# Side-chain choices in a nanobody against L-rhamnose mutarotase

The target is L-rhamnose mutarotase from Actinomycetes.

Target sequence: MVSTPTVDQILNDTTQKSDSRCGFVLRVREDKLDEYLQAHCHVWEEMRDALSRSGWRNYSLFVDPETAVVFGYFEADDVWQAMNCMENEEINTKWQAEMAQYFVQPDGGTNYFLSQYFYLQ

Starting nanobody, numbered sequentially along the chain: DVQLVESGGGLVQPGGSLRLSCVASGFDLIDYPMGWVRQAPGKGLEWVSEILMWIIITYADSVKGRFAISRDNAKNTLYLQMNRLKPEDTAVYYCARGEDGPSGKFYAGQGTQVTVSS

The predicted pose of the binder on its target:
Amino acid sequence: MVSTPTVDQILNDTTQKSDSRCGFVLRVREDKLDEYLQAHCHVWEEMRDALSRSGWRNYSLFVDPETAVVFGYFEADDVWQAMNCMENEEINTKWQAEMAQYFVQPDGGTNYFLSQYFYLQ
Amino acid sequence: DVQLVESGGGLVQPGGSLRLSCVASGFDLIDYPMGWVRQAPGKGLEWVSEILMWIIITYADSVKGRFAISRDNAKNTLYLQMNRLKPEDTAVYYCARGEDGPSGKFYAGQGTQVTVSS
């Protein structure tokens, strides 16, 4: 007898965290979405420099304006090392303090990493 | 095996400070959304803070400006610095690891008791 695989089984068998590609989701307060997006029109030069020297490449943020859900994606030689390097940047602490006002309160599932399940080179 | 071990709780007077620690084993903290959730006597669970990478740090309005989440990836340890504690902060505090996706499911440790009392 052959059973149909569950979603968990499919993701465990065909997807794993990539060393070079990272996707994530975050939720912005709907009444502050305009301000959040405006802040990204003028991302601080020091913040841009920190991302670059930490090895972040092809960093993109996408938004669904109806839901204020933001999808992020970036690449690096090693995304875990790139994240750790960025965490150690002094400007990042200041940037995150500035951005905190725009996010919804935590509810245990507000922000998360996405599973990669398909890749075409 | 996934394990989360909280420590640093105790009895403190109003206005005092405590720092909670959570040592993780069986996984790397940087790979998952992490947070602190508390349960006051007779109450439901309340998420007080979440961290996803360096990108997103969020706080419940009731603790904003008083609590600070942080981590040391080399020690695989999550922290919660709690300042200007109030009696309403009395709760069992749990370190939590979220699952991938929006489910709200999480793994938690045994918890550490924080009591704020005169």

Every structure and outcome here comes from computational prediction, not from laboratory measurement.

## 1. M53V

M53V leaves predicted affinity about unchanged. Neither methionine nor the shorter, branched valine gives a reliably modelled complex, so there are no contacts to compare. The starting nanobody remains the template, meaning the best design so far, on which each mutant is built.

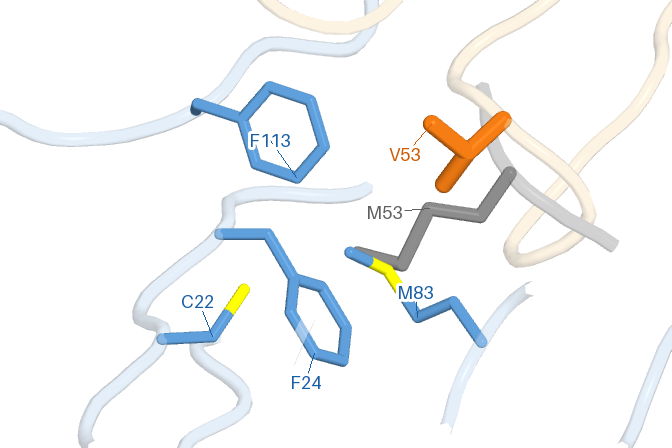
M53V, with the old side chain in gray, the new one in orange, and target Cys22, Phe24, Met83 and Phe113 in blue. The close-ups each come from a single predicted structure, whose polar contacts are dashed; the text counts only contacts that most of the models share.

## 2. M53N/P102F

For binding to the target, M53N/P102F is predicted to be harmful. One substitution makes a hydrophobic position polar, while the other trades rigid proline for an aromatic ring. Without a dependable structure, neither can be singled out.

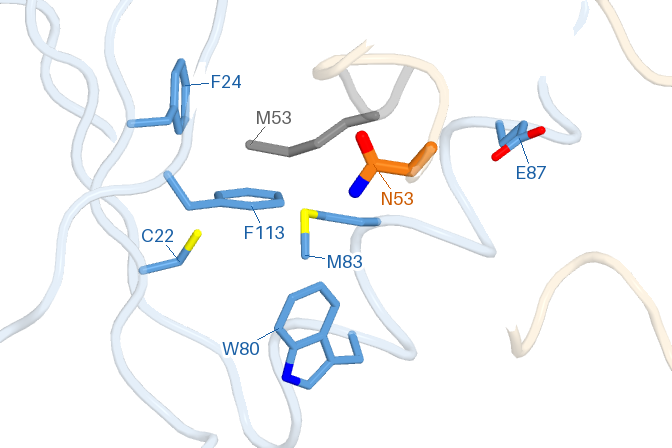
M53N near target Phe24, Trp80, Met83 and Glu87.

## 3. I55V

Carrying I55V, the nanobody is expected to bind like the template. Its Val55 hydrogen-bonds to target Gln96 through the backbone, a contact that needs no particular side chain. The substitution is not kept.

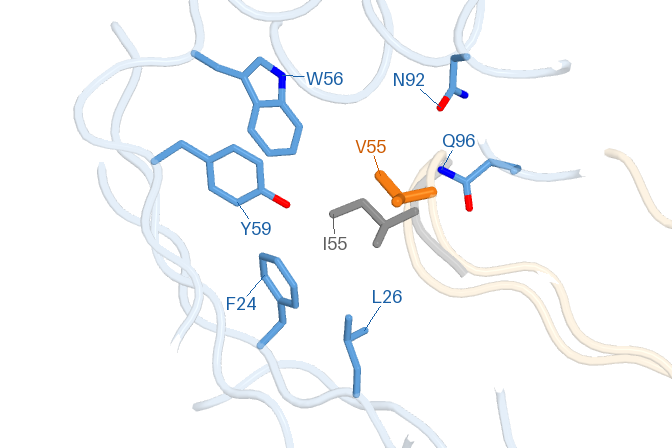
I55V among target Phe24, Leu26, Trp56 and Gln96.

## 4. I55D

I55D is a predicted regression from the template. The mutant's placement is uncertain, but since valine is tolerated, position 55 may prefer a hydrophobic group to a charge.

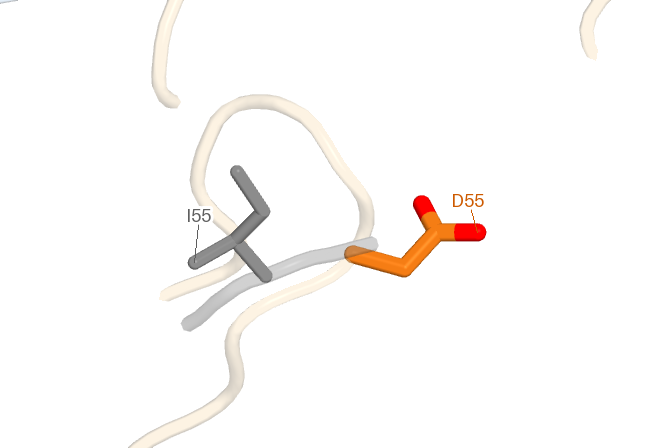
I55D, with the old binder overlaid on the new pose and no target residue near enough to draw.

## 5. W54N

W54N lowers predicted affinity. A small amide replaces the binder's broad tryptophan ring, removing hydrophobic surface, though neither model is reliable enough to show a lost contact.

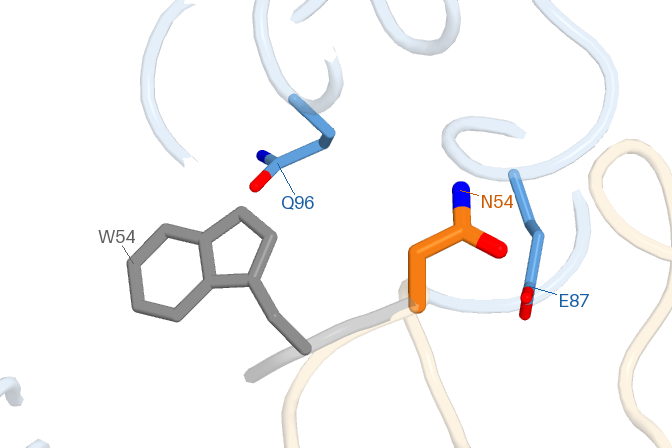
W54N near target Glu87 and Gln96, with the old binder overlaid on the new pose.

## 6. W54A/I56D

For modelled binding, W54A/I56D is detrimental. It strips two hydrophobic side chains from one binder loop and adds a negative charge. The docking remains unresolved, and either substitution could be responsible.

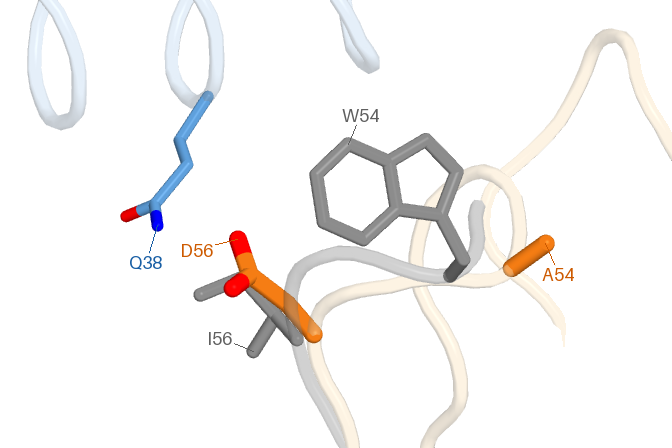
W54A/I56D and target Gln38, with the old binder overlaid on the new pose.

## 7. E50K/Y59H

With E50K/Y59H, the nanobody is predicted to bind worse than the template. The charge at binder position 50 reverses and the ring at 59 shrinks, but there are no trustworthy contacts to explain the decline.

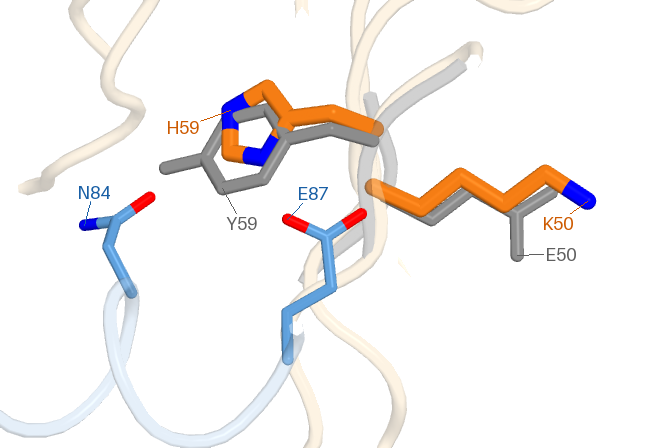
E50K/Y59H and target Asn84 and Glu87, with the old binder overlaid on the new pose.

## 8. I55F

I55F is a predicted improvement on the template. The previously uncertain complex now has a defined arrangement, with binder Phe55 resting against target Phe24 and Trp56. A flat, nonpolar ring plausibly fits this aromatic patch better than isoleucine, valine or aspartate. This mutant becomes the template.

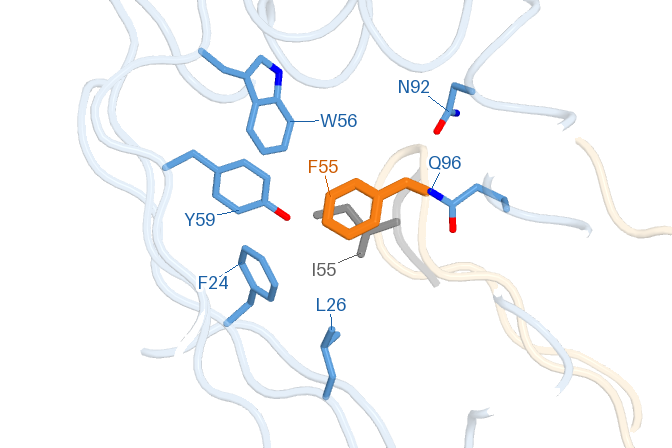
I55F among target Phe24, Leu26, Trp56 and Tyr59.

## 9. I56D

I56D sharply lowers predicted affinity. In the template, binder Ile56 lies against target Leu26 and Asn111; with aspartate, the nanobody can no longer be placed reliably. Burying a carboxylate beside leucine would be costly, which probably explains the drop.

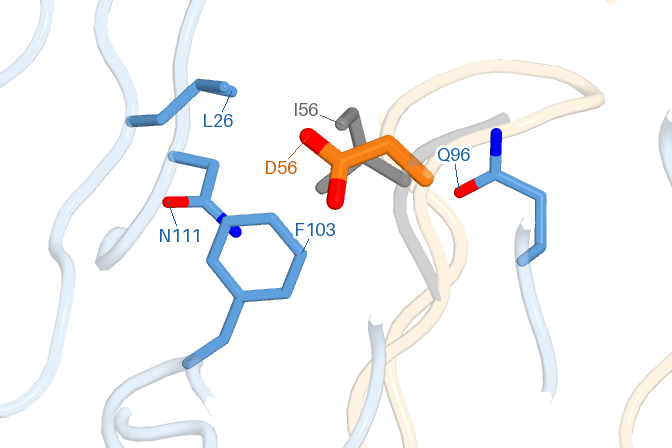
I56D overlaid on the earlier pose, near target Leu26, Phe103 and Asn111.

## 10. E50W/I56S

For predicted binding, E50W/I56S is very damaging. The template's Glu50 touches target Pro106 and Gly108 and hydrogen-bonds to the Gly108 backbone, despite the like charge of target Asp107 nearby. Tryptophan cannot accept that bond, and serine offers target Leu26 little of isoleucine's nonpolar surface. Either change could explain why the complex becomes uncertain.

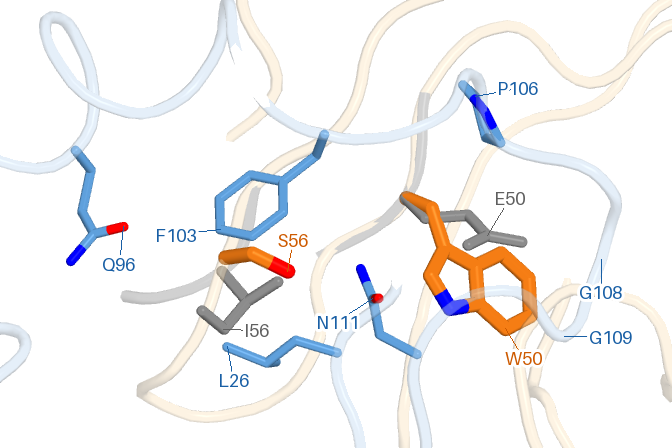
E50W/I56S overlaid on the earlier pose, near target Leu26, Pro106, Gly108 and Asn111.

## 11. P102Y

Carrying P102Y, the nanobody is expected to bind much as the template does. Binder Pro102 sits against target Tyr112, whereas the tyrosine only grazes target Val7 and Asp8. Binder Glu50 gains a hydrogen bond to the backbone of target Thr110, perhaps offsetting the lost packing. Proline stays.

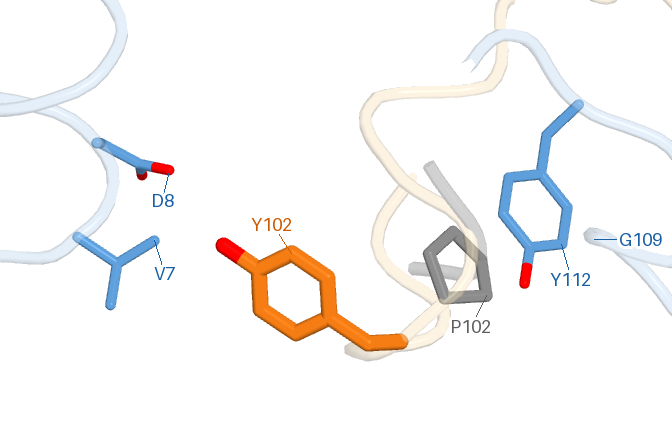
P102Y with target Val7, Asp8 and Tyr112.

## 12. D31K

D31K is a large predicted improvement. Binder Asp31 only brushes target Trp80 and Phe113, while Lys31 settles against Trp80, and binder Pro33 gains contact with target Tyr112. Lysine's long chain and positive charge probably suit an electron-rich tryptophan ring better than a short acid does. This mutant is the new template.

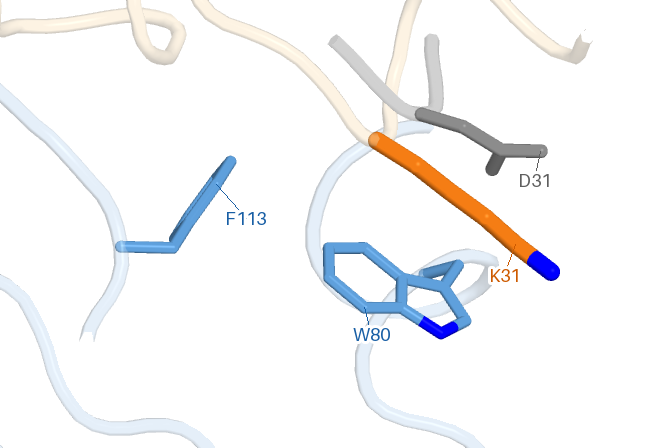
D31K beside target Trp80 and Phe113.

## 13. K31V

K31V reduces computed affinity. Valine still touches target Trp80, but binder Pro33 loses its contact with target Tyr112. Simply reaching Trp80 appears insufficient, suggesting that lysine's length or charge matters.

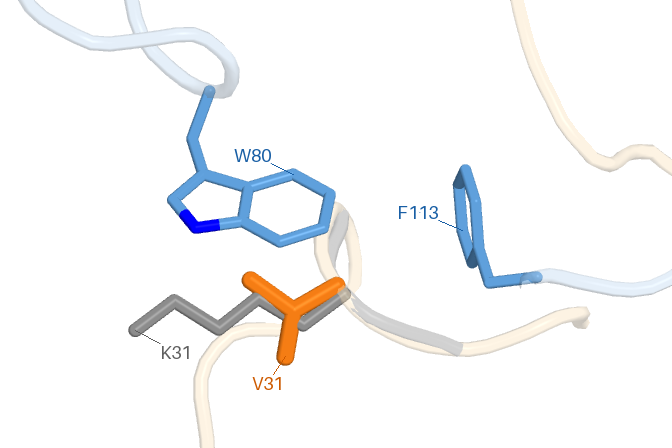
K31V beside target Trp80 and Phe113.

## 14. F55Y/I56F

For binding to the target, F55Y/I56F is predicted to be unfavorable. Where binder Phe55 touches target Phe24, Tyr55 instead lies against target Trp95 and Met99, hydrogen-bonding to His40, Trp95 and, through its backbone, Gln96. Binder Phe56 keeps isoleucine's contacts with target Phe24 and Leu26 but exchanges Asn111 for Phe103.

Elsewhere, binder Met53 reaches target Trp56 and binder Pro33 leaves target Tyr112. The new bonds may not repay burying a hydroxyl, or the extra ring may crowd the loop; this pair cannot separate the two.

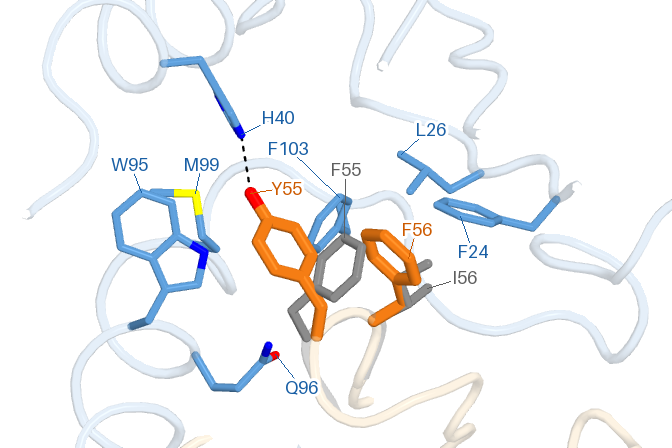
F55Y/I56F among target Phe24, His40, Trp95, Met99 and Phe103.

## 15. K31W

With K31W, the nanobody is expected to bind worse than the template. The ring extends beyond target Trp80 to Val79 and Met83, and binder Asn73 also meets Trp80. However, binder Pro33 loses target Tyr112, and binder Asp61 loses its salt bridge to target Arg29. Broader local packing apparently cannot make up for those losses and the missing charge.

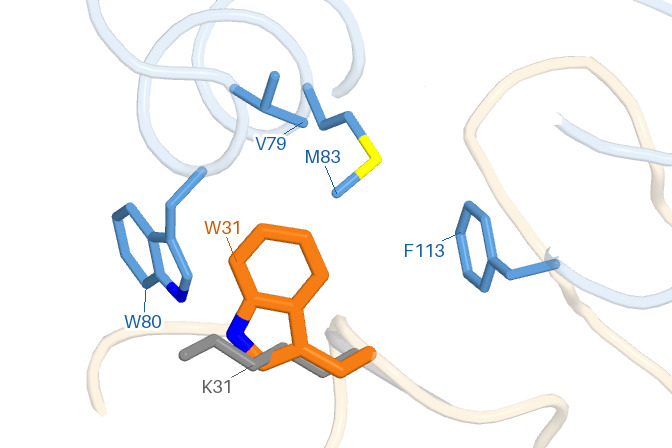
K31W near target Val79, Trp80 and Met83.

## 16. K31R

K31R brings no clear predicted change from the template. Arginine keeps the contact with target Trp80 and adds a salt bridge to target Asp19, while binder Gly101 and target Phe113 form a backbone hydrogen bond. Binder Pro33 again loses target Tyr112, so that contact alone does not decide the outcome. A long, positive side chain seems to be the common advantage. Lysine stays.

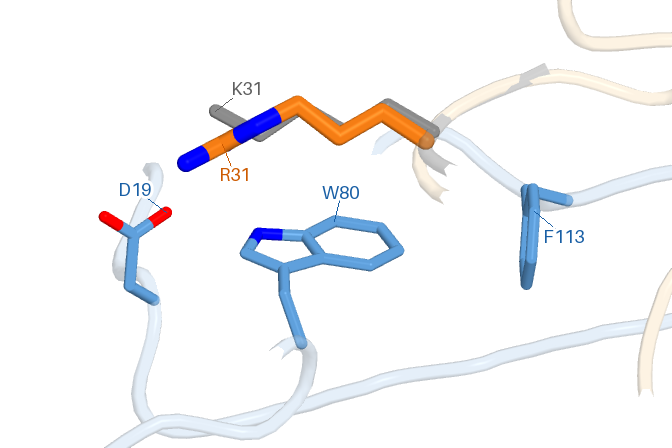
K31R with target Asp19, Trp80 and Phe113.

## 17. L52W

L52W weakens predicted affinity. Binder Trp52 retains leucine's contacts with target Asn111, Tyr112 and Phe113 and adds Phe24 and Leu26. Binder residues 54 to 56 gain contacts too. Yet binder Glu50 loses both its hydrogen bond and its packing with target Gly108, and binder Pro33 parts from target Tyr112. The bulky ring may displace its neighbors.

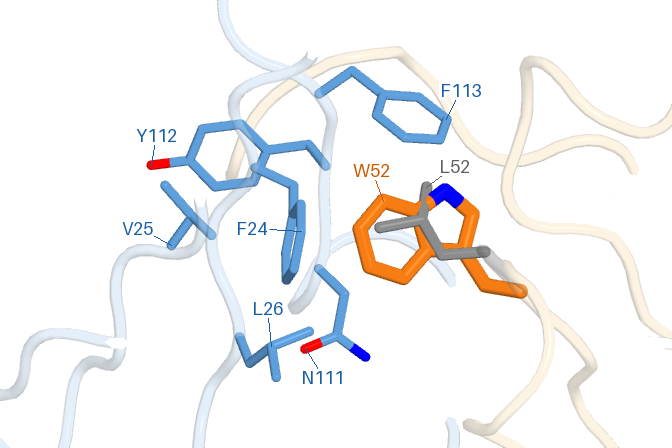
L52W among target Phe24, Leu26, Asn111, Tyr112 and Phe113.

## 18. W54S/D100Q

For predicted binding, W54S/D100Q is beneficial, and both substitutions are kept. Binder Trp54 spans target Met47, Leu51, Trp56, Met86, Glu87, Asn92 and Trp95, with a backbone hydrogen bond to Gln96. Ser54 retains only Glu87 and Asn92, hydrogen-bonding to the latter.

Its neighbors seem to fill the vacancy: binder Met53 reaches target Trp56, binder Phe55 leaves target Phe24 for Met47, and binder Leu52 picks up Phe24. Meanwhile, where binder Asp100 only skims target Phe113 and Ser115, Gln100 rests against the first and hydrogen-bonds to the second. Neither substitution is tested alone, so the credit cannot be divided.

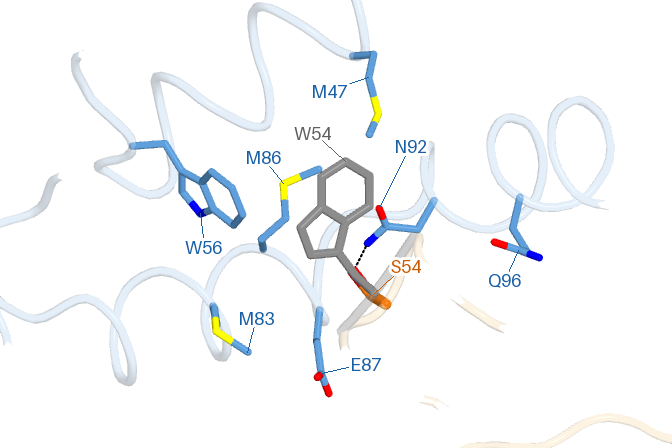
W54S near target Met47, Trp56, Glu87 and Asn92.

## What this target wants from a binder

The best design carries D31K/W54S/I55F/D100Q. It has a confidently modelled interface and is predicted to bind far better than the starting nanobody.

Final sequence: DVQLVESGGGLVQPGGSLRLSCVASGFDLIKYPMGWVRQAPGKGLEWVSEILMSFIITYADSVKGRFAISRDNAKNTLYLQMNRLKPEDTAVYYCARGEQGPSGKFYAGQGTQVTVSS

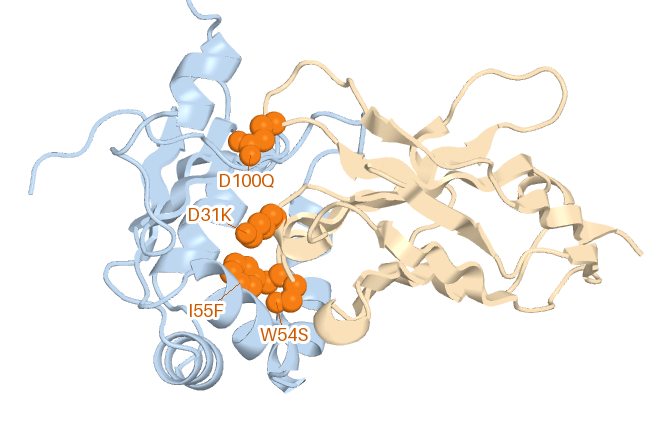
The final complex, with the target in pale blue, the binder in pale orange and the substituted side chains as orange spheres.

The predictions favor a hydrophobic center built from binder Leu52, Met53, Phe55 and Ile56. Phe55 supplies a nonpolar ring against target Met47, Leu51, Trp56, Met86 and Trp95, while the other three surround target Phe24.

Around that center, they favor lysine or arginine at binder position 31, beside target Trp80. Polar partners complete the interface: binder Glu50 with the target Gly108 backbone, binder Asp61 with target Arg29, and binder Arg71 with target Glu87. Binder Ser54 and Gln100 are favored as a pair, though asparagine at 54 fares worse in the starting nanobody, so small and polar is no general rule there.

The predictions argue against aspartate at binder positions 31, 55 and 56, and against tryptophan at 31 or 52, where extra local packing comes with lost contacts elsewhere.